# Reading an antibody interface on a Fusobacterium ACT domain-containing protein

The target, an ACT domain-containing protein from Fusobacterium (possibly just one domain of it): MTTLYIKARYTPWTLSRLMGLTSRLGILIRNISLDVEEKDSTISISFEEELSKSTHLKKQIERLVDVFEVKEA

The starting antibody Fv: VH: QVQLVQSGAEVKKPGASVKVSCKASGYNFTDGSIHWVRQAPGQRLEWMGWIDPDKGYTRYSQKFQDRVTITRDTSTTTAYMELSSLRSEDTAVYYCALTDYELGIDALDIWGQGTMVTVSS VL: DIVMTQSPDSLAVSLGERATINCKSSQSLDDNPFGNNYLAWYQQKPGQPPNLLIYWASSRLSGVPDRFSGSGSGTDFTLTISSLQAEDVAVYYCHQLYSLPLTFGGGTKVEIK

Folding the sequences together gives this model.
């Protein structure tokens, strides 16, 4: 079980951009949550994948235009 | 009316630094992101980085990561871009540009007038 | 990095005729299944900053003449000027807003034939 914590600017398309990426990579999400505070969002995503695929996903999320940082728990 | 006004043209020697200002007006400064884009003569536009003025978060193009610093001053609604260790290849027009996400436009909607930076011996 | 490739590099079109500019990205710019494409088009005239024309691949910015239209999805995008006017002589750039660095196409110079 891998969990990523994503801090991003909250916009109408922030979540859709993220979900599109996970769908394109074939990631089976086990849990997702969104917490919004004013203009910012914290998104957590839990899934099970091999280390190489998890590392690839984290790097791709870090490059999304509205993402500030990604941490792994 | 939403407006970005940049500081004036600069002439620098190789090895120096330049700091370009971008004064924003006509909108709530913390509601948008400020991007920096440069264009060398006859070449394509090149994205350098951006800042979220609300909390000061920045992201940089890896190409410029070691040499660029983007900052802001919320009290004067001004963003700054500083490029260090200048080389002749850095001769370009430097633009600031705005995405105001309250308008629902996912693009660089408003542009500053540009600042010419010339690097020569 | 996502490479943006425009074609042609330059285009000469008679007044009132159609101009078509293509842009290809090295990776998909969509967020499917949600249907958004994070692609913009800009017009730049000599000595001026770029002006936004189209965002989300096909949404025309308010105030942009309706002769400008954007289409395409995924990796293939098109800007069309349905009836070229003299004031449309400019360089046109595509730009992806999906993934950092936010890369631009090489530009297409549109001229009067």
């Amino acid at each position: 079980m891998t969990t990523l914590y994503i801090k991003a600017r909250y916009t109408p398309w922030t979540l859709s951009r993220l979900m599109g990426l996970t769908s394109r990579l074939g990631i089976l999400i086990r849990n997702i949550s969104l917490d919004v505070e004013e203009k910012d969002s914290t998104i957590s995503i839990s899934f099970e994948e091999e280390l190489s695929k998890s590392t690839h996903l984290k790097k791709q999320i870090e490059r999304l235009v509205d993402v500030f940082e990604v941490k792994e728990a | 009316q939403v407006q970005l006004v940049q500081s004036g043209a600069e002439v620098k020697k190789p090895g120096a630094s330049v700091k370009v200002s971008c004064k924003a007006s006509g909108y709530n400064f913390t509601d948008g992101s400020i991007h920096w884009v440069r264009q060398a003569p006859g070449q394509r536009l090149e994205w350098m980085g951006w800042i979220d003025p609300d909390k000061g978060y920045t992201r940089y193009s890896q190409k410029f990561q070691d040499r660029v610093t983007i900052t802001r001053d919320t009290s004067t609604t001004t963003a700054y871009m500083e490029l260090s260790s200048l080389r002749s290849e850095d001769t370009a027009v430097y633009y600031c540009a705005l995405t105001d996400y309250e308008l629902g436009i996912d693009a660089l909607d408003i542009w500053g007038q540009g600042t010419m930076v010339t690097v020569s011996s | 990095d996502i490479v943006m490739t425009q074609s042609p590099d330059s285009l000469a079109v008679s007044l009132g005729e159609r101009a078509t500019i293509n842009c290809k990205s090295s990776q998909s710019l969509d967020d499917n299944p949600f249907g958004n494409n994070y692609l913009a088009w800009y017009q730049q005239k000599p000595g001026q900053p770029p002006n936004l024309l189209i965002y989300w691949a096909s949404s025309r910015l308010s105030g942009v003449p309706d002769r400008f239209s954007g289409s395409g999805s995924g990796t293939d995008f098109t800007l069309t000027i349905s009836s070229l006017q003299a004031e449309d002589v400019a360089v046109y750039y595509c730009h992806q807003l999906y993934s950092l660095p936010l890369t631009f196409g090489g530009g297409t110079k549109v001229e009067i034939k």

Binder residues are labelled HC or LC for the heavy and light chains, and unlabelled residues belong to the target. Numbering runs sequentially along each chain, without an antibody scheme. Every structure and binding effect here is computed; none is measured.

The site has a helical side, where the LC meets target W13, S16, R17 and R24, and a strand-and-loop side, where the HC meets R9, K39, D40 and F68. Both chains reach the target segment from E62 to V67. Each candidate is built on the best design so far, which I call the template.

## The light-chain loops and the helical side

The first candidate is LC L100V+P101G, and its predicted effect on binding is unfavorable. In the template, LC L100 rests against R63 and V65 and hydrogen-bonds to R63 through its backbone, while LC P101 only grazes R63. The candidate has no reliable pose to inspect. A branched valine next to a flexible glycine may unsettle this part of CDR-L3, but the swaps cannot be judged separately.

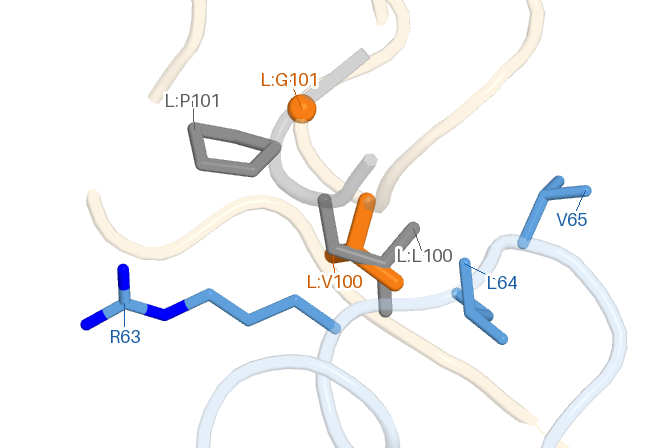
LC L100V+P101G beside target R63, L64 and V65, with old side chains gray, new ones orange and target residues blue. The close-ups each come from a single predicted structure, whose polar contacts are dashed; the text follows the consensus of the predictions, so the two can differ.

It would seem that HC D52N + LC Y98G leaves predicted affinity far lower. HC D52 normally forms a salt bridge with R9. LC Y98 lies against R17 and L64, hydrogen-bonds to R24 and pairs its backbone with that of V65. No trustworthy pose emerges, and losing either the charge or the ring could be responsible.

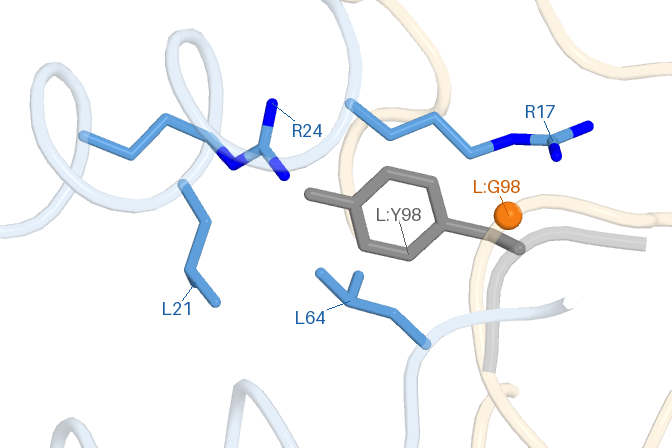
LC Y98G with target R17, L21, R24 and L64.

In the LC L97M+L102R candidate, modelled recognition of the target is poorer than in the template. LC 97 loses its backbone hydrogen bond to R17, and LC 102 goes from packing against V65 to brushing it. HC D52 also stops packing against R9, and new contacts from LC S28 and LC Y98 do not make up the difference. Arginine looks like a poor neighbor for valine, though that swap is not isolated.

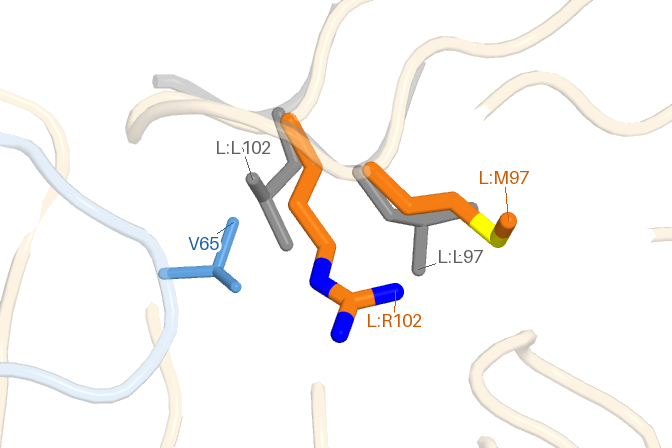
LC L97M+L102R near target V65.

LC F34Y+S59N is predicted to make the binder less sticky. The ring at LC 34 sits against S16 and M19 with or without the hydroxyl, and LC 59 has no lasting target contact in either form. The contacts do not explain this drop.

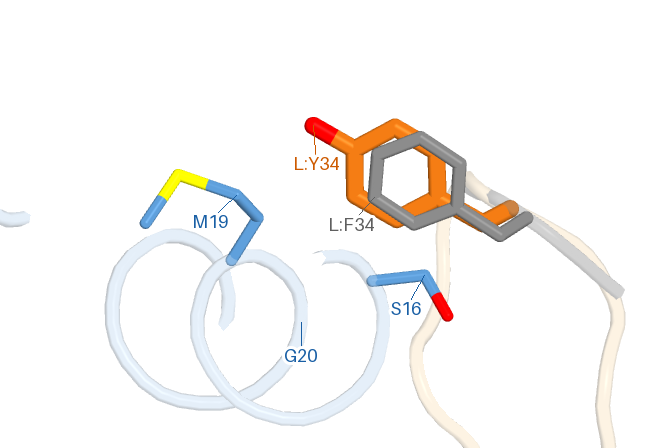
LC F34Y beside target S16, M19 and G20.

LC D31L brings a large loss of predicted affinity. The aspartate nestles against S16 and hydrogen-bonds to it, whereas the leucine candidate cannot be placed with confidence. Since this is a single swap, I infer that a small polar or acidic side chain suits the spot better than a hydrophobic one, perhaps because the target helix also carries R17 and R24.

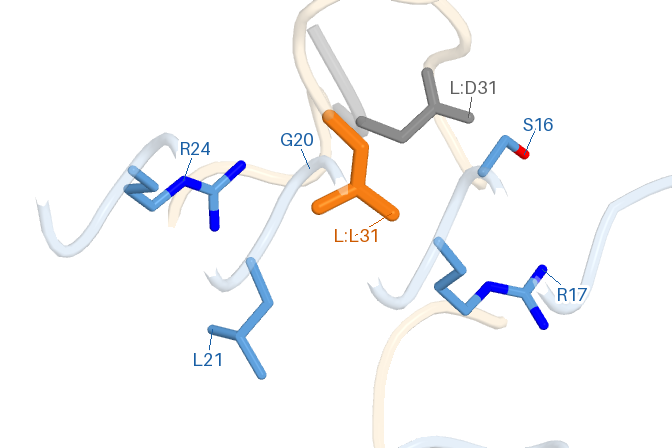
LC D31L with target S16, R17, G20, L21 and R24.

With the template as the baseline, LC D30E+L102F sharply lowers computed affinity. LC D30 holds R24 through a salt bridge and a backbone hydrogen bond, and LC L102 leans on V65. Both swaps keep the general chemistry while adding size, so crowding is plausible, but there is no dependable pose to check.

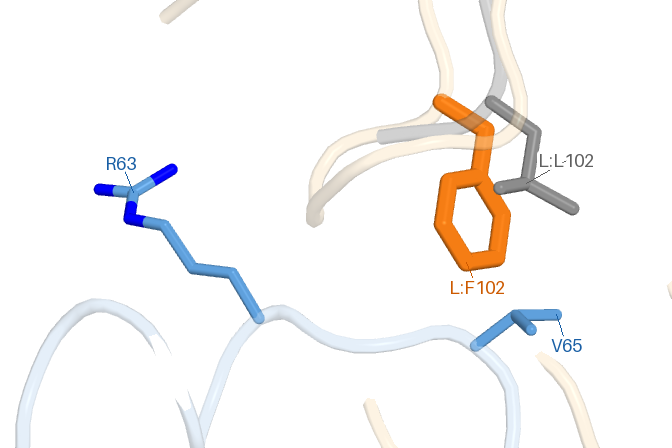
LC L102F near target R63 and V65.

For LC L102I, the predicted effect on binding is about neutral. Isoleucine makes only glancing contact with V65, while HC W50 picks up packing against D66 and LC Y98 gains a hydrogen bond to the R17 backbone. An aliphatic residue of the same size seems tolerated, but the template keeps leucine.

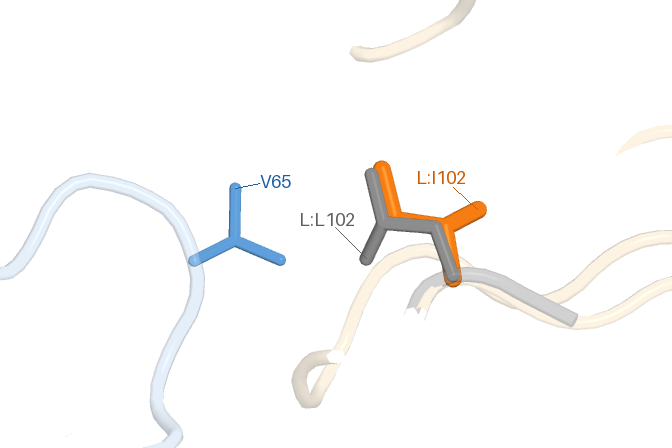
LC L102I next to target V65.

LC D30G appears to leave modelled affinity lower. Both the salt bridge and the backbone hydrogen bond to R24 disappear. The effect also spreads: LC D31 lets go of S16, and LC Y38 comes off W13. This suggests that the aspartate helps position CDR-L1 as well as supplying charge. The starting design is still the template.

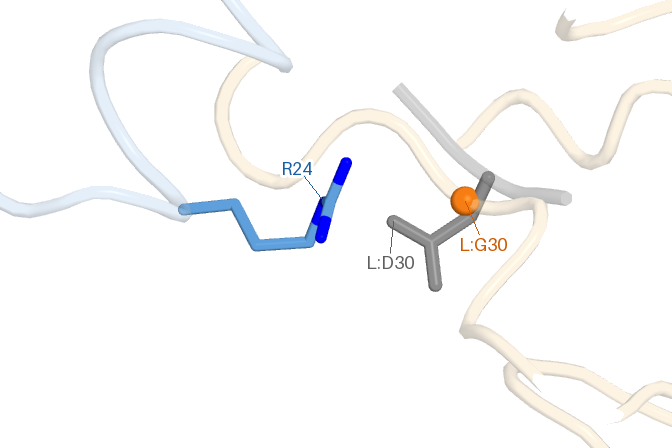
LC D30G next to target R24.

## The heavy-chain loops and the strands

With HC Y101Q, predicted recognition improves over the template. Tyrosine lies against R9 and T11, and glutamine keeps only the T11 packing. Elsewhere, HC Y57 gains packing and a hydrogen bond with K7, and LC S28 settles against R24, so the benefit may come from a shift in how the Fv sits. LC D31 loses its hydrogen bond to S16, which argues that this bond alone does not explain the value of that aspartate. This candidate becomes the template.

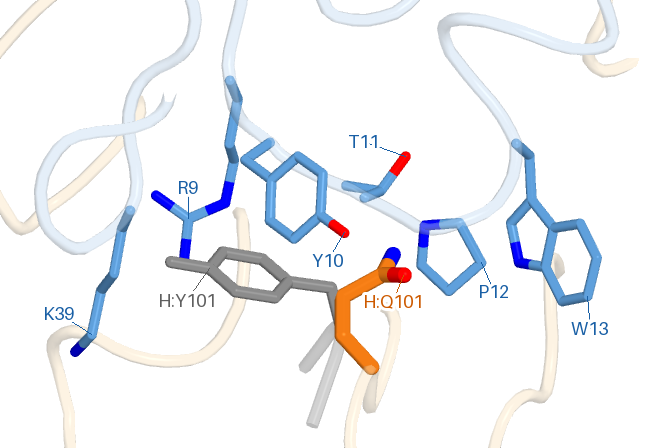
HC Y101Q with target R9, Y10, T11, P12, W13 and K39.

HC Y57E+Q101D renders the binder far less sticky in the prediction. In the template, HC Y57 hydrogen-bonds to K7 and covers K7 and F68, while HC Q101 touches T11. The candidate yields no convincing pose. It removes an aromatic surface and adds negative charge on a side of the target that already has D40 and D66, and either could hurt.

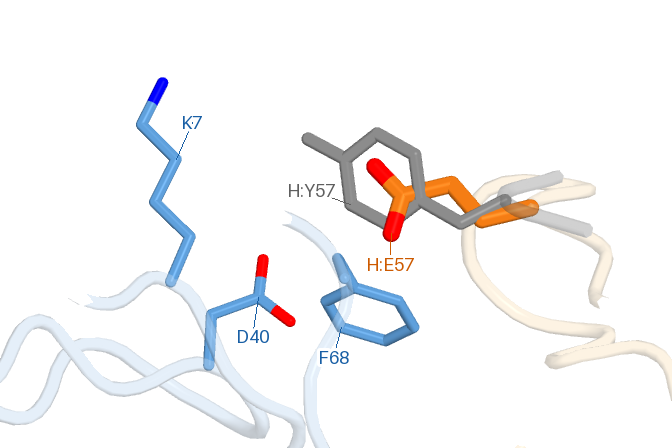
HC Y57E near target K7, D40 and F68.

HC S33F+D54Y gives a gain in predicted affinity. Serine at HC 33 hardly reaches R9, but phenylalanine packs against R9 and D66. Aspartate at HC 54 touches K39 while sitting close to the like charge of E38; tyrosine instead hydrogen-bonds to E38 and lies along E38, K39 and D40. Filling space and relieving repulsion probably outweigh what is lost, namely the hydrogen bonding of HC T30 to K39 and the packing of HC Y57 against K7. Both swaps enter the template, with their individual shares unknown.

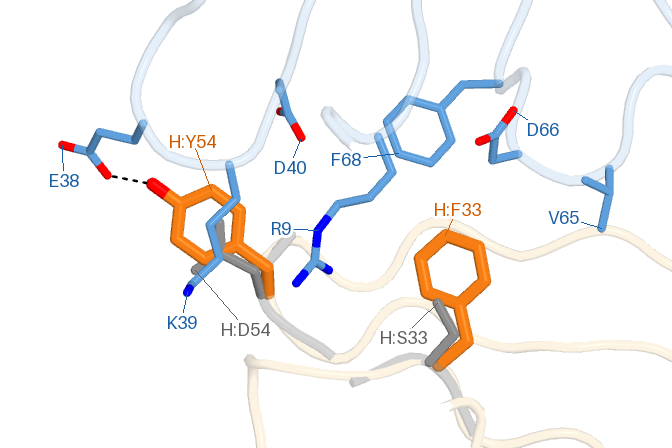
HC S33F+D54Y with target R9, E38, K39, D40, V65, D66 and F68.

## The light chain around target R24

Relative to that template, LC Y98D greatly lowers expected affinity. Aspartate forms a salt bridge with R24 and keeps the backbone pairing with V65. However, it gives up the ring's packing against R17 and L64 and the hydrogen bond to the R17 backbone. LC D30 loses its own bridge to R24, and HC F33 and HC W50 come away from D66. The new bridge apparently just replaces an existing one, at the price of a well-seated ring.

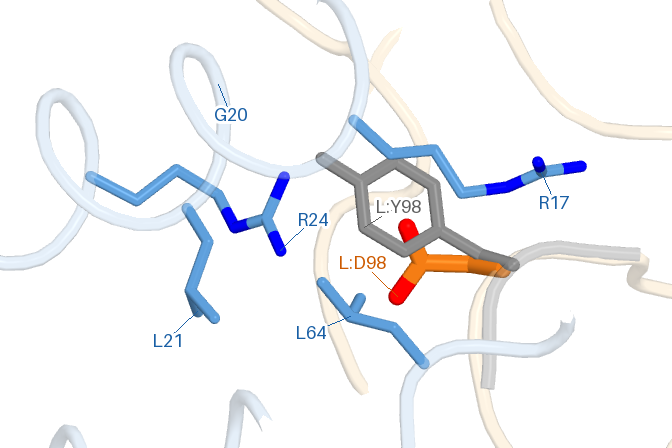
LC Y98D with target R17, G20, L21, R24 and L64.

The computed effect of LC D30Q+W56L is unfavorable for binding. Glutamine keeps the backbone hydrogen bond to R24 but cannot form the salt bridge. Leucine at LC 56 still meets W13, and new packing appears between LC N36 and W13 and between HC Q101 and T11. The missing charge fits the LC D30G result, although the smaller side chain against W13 may matter too. Neither swap is kept.

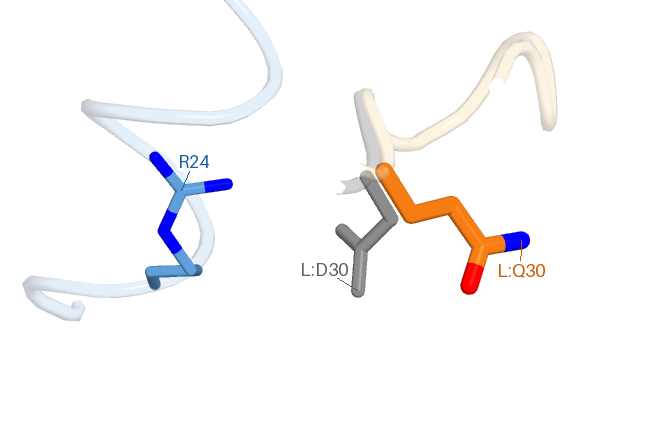
LC D30Q next to target R24.

## The CDR3 loops around target R9, V65 and D66

In the HC Q101L + LC L102F candidate, predicted recognition is far poorer than in the template. HC Q101 only skims R9 and T11 in this template, and leucine packs against both; LC 102 contacts V65 before and after. HC T30 regains its bonding to K39, and LC Y98 adds packing against R24. On the other hand, HC D31 loses its backbone hydrogen bond to R9, HC W50 its bond to the V65 backbone, and HC Y54 its packing against E38. Both candidates carrying LC L102F fare badly, so I suspect its bulk, but it is never tested alone.

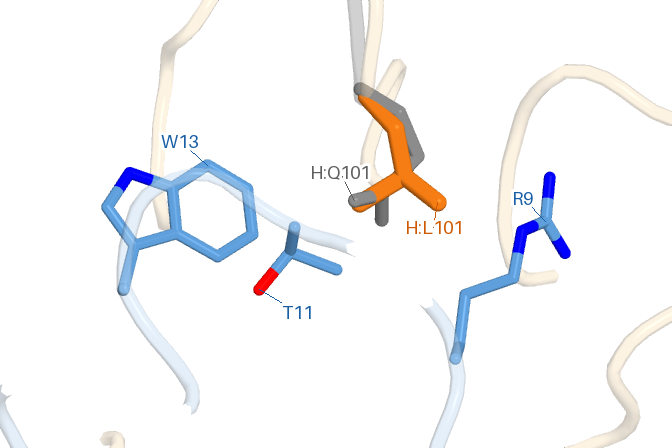
HC Q101L near target R9, T11 and W13.

HC T99R+Q101Y is predicted to make the binder stickier. Threonine at HC 99 has no stable target contact, whereas arginine reaches D66 and forms a salt bridge. The restored tyrosine goes beyond glutamine's light touch, packing against R9, T11 and D66 and hydrogen-bonding to D66. HC F33 meanwhile trades D66 for F68. Tyrosine lost to glutamine earlier, when it did not engage D66, so its value may depend on its neighbors, or the arginine may carry the gain. Both swaps are kept.

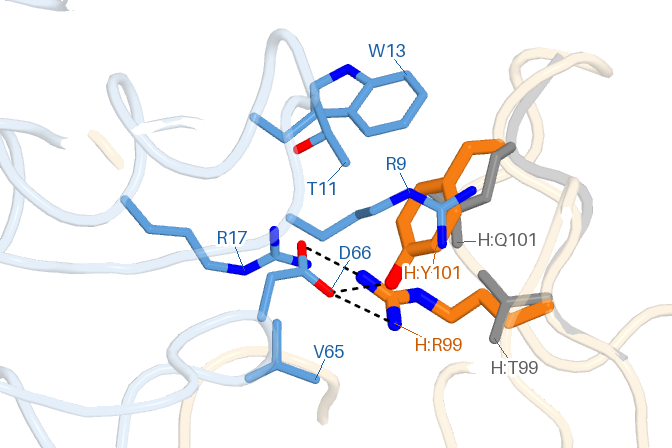
HC T99R+Q101Y with target R9, T11, W13, R17, V65 and D66.

## The whole interface

The best design overall is HC S33F+D54Y+T99R, with HC 101 back at tyrosine and the LC unchanged. Its predicted binding is far better than that of the starting design, and its interface is modelled with confidence.

Its sequence: VH: QVQLVQSGAEVKKPGASVKVSCKASGYNFTDGFIHWVRQAPGQRLEWMGWIDPYKGYTRYSQKFQDRVTITRDTSTTTAYMELSSLRSEDTAVYYCALRDYELGIDALDIWGQGTMVTVSS VL: DIVMTQSPDSLAVSLGERATINCKSSQSLDDNPFGNNYLAWYQQKPGQPPNLLIYWASSRLSGVPDRFSGSGSGTDFTLTISSLQAEDVAVYYCHQLYSLPLTFGGGTKVEIK

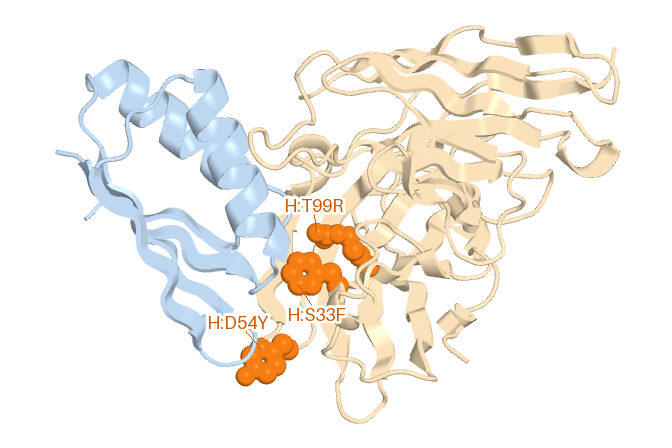
The whole final complex, with the target pale blue, the binder pale orange and side chains that differ from the start as orange spheres.

On the helical side, the predictions favor keeping the LC as it is. Single swaps give the clearest support to tyrosine at LC 98 against R17 and L64, aspartate at LC 30 for R24, and aspartate at LC 31 beside S16. Target V65 is suited by leucine or isoleucine at LC 102. Paired swaps give weaker support to retaining LC F34, LC W56, LC L100 and LC P101.

For the HC, the predictions favor a ring at HC 33 against R9 and F68, together with a hydrogen-bonding aromatic at HC 54 beside E38. Around D66 they favor arginine at HC 99 together with tyrosine at HC 101. HC D52 stays paired with R9, and HC Y57 with K7 and F68.

They disfavor glycine in the LC contact loops, trading a packed ring for an acid, and probably bulk or charge at LC 102. A new salt bridge looks most promising when its target partner is not already paired with another binder charge.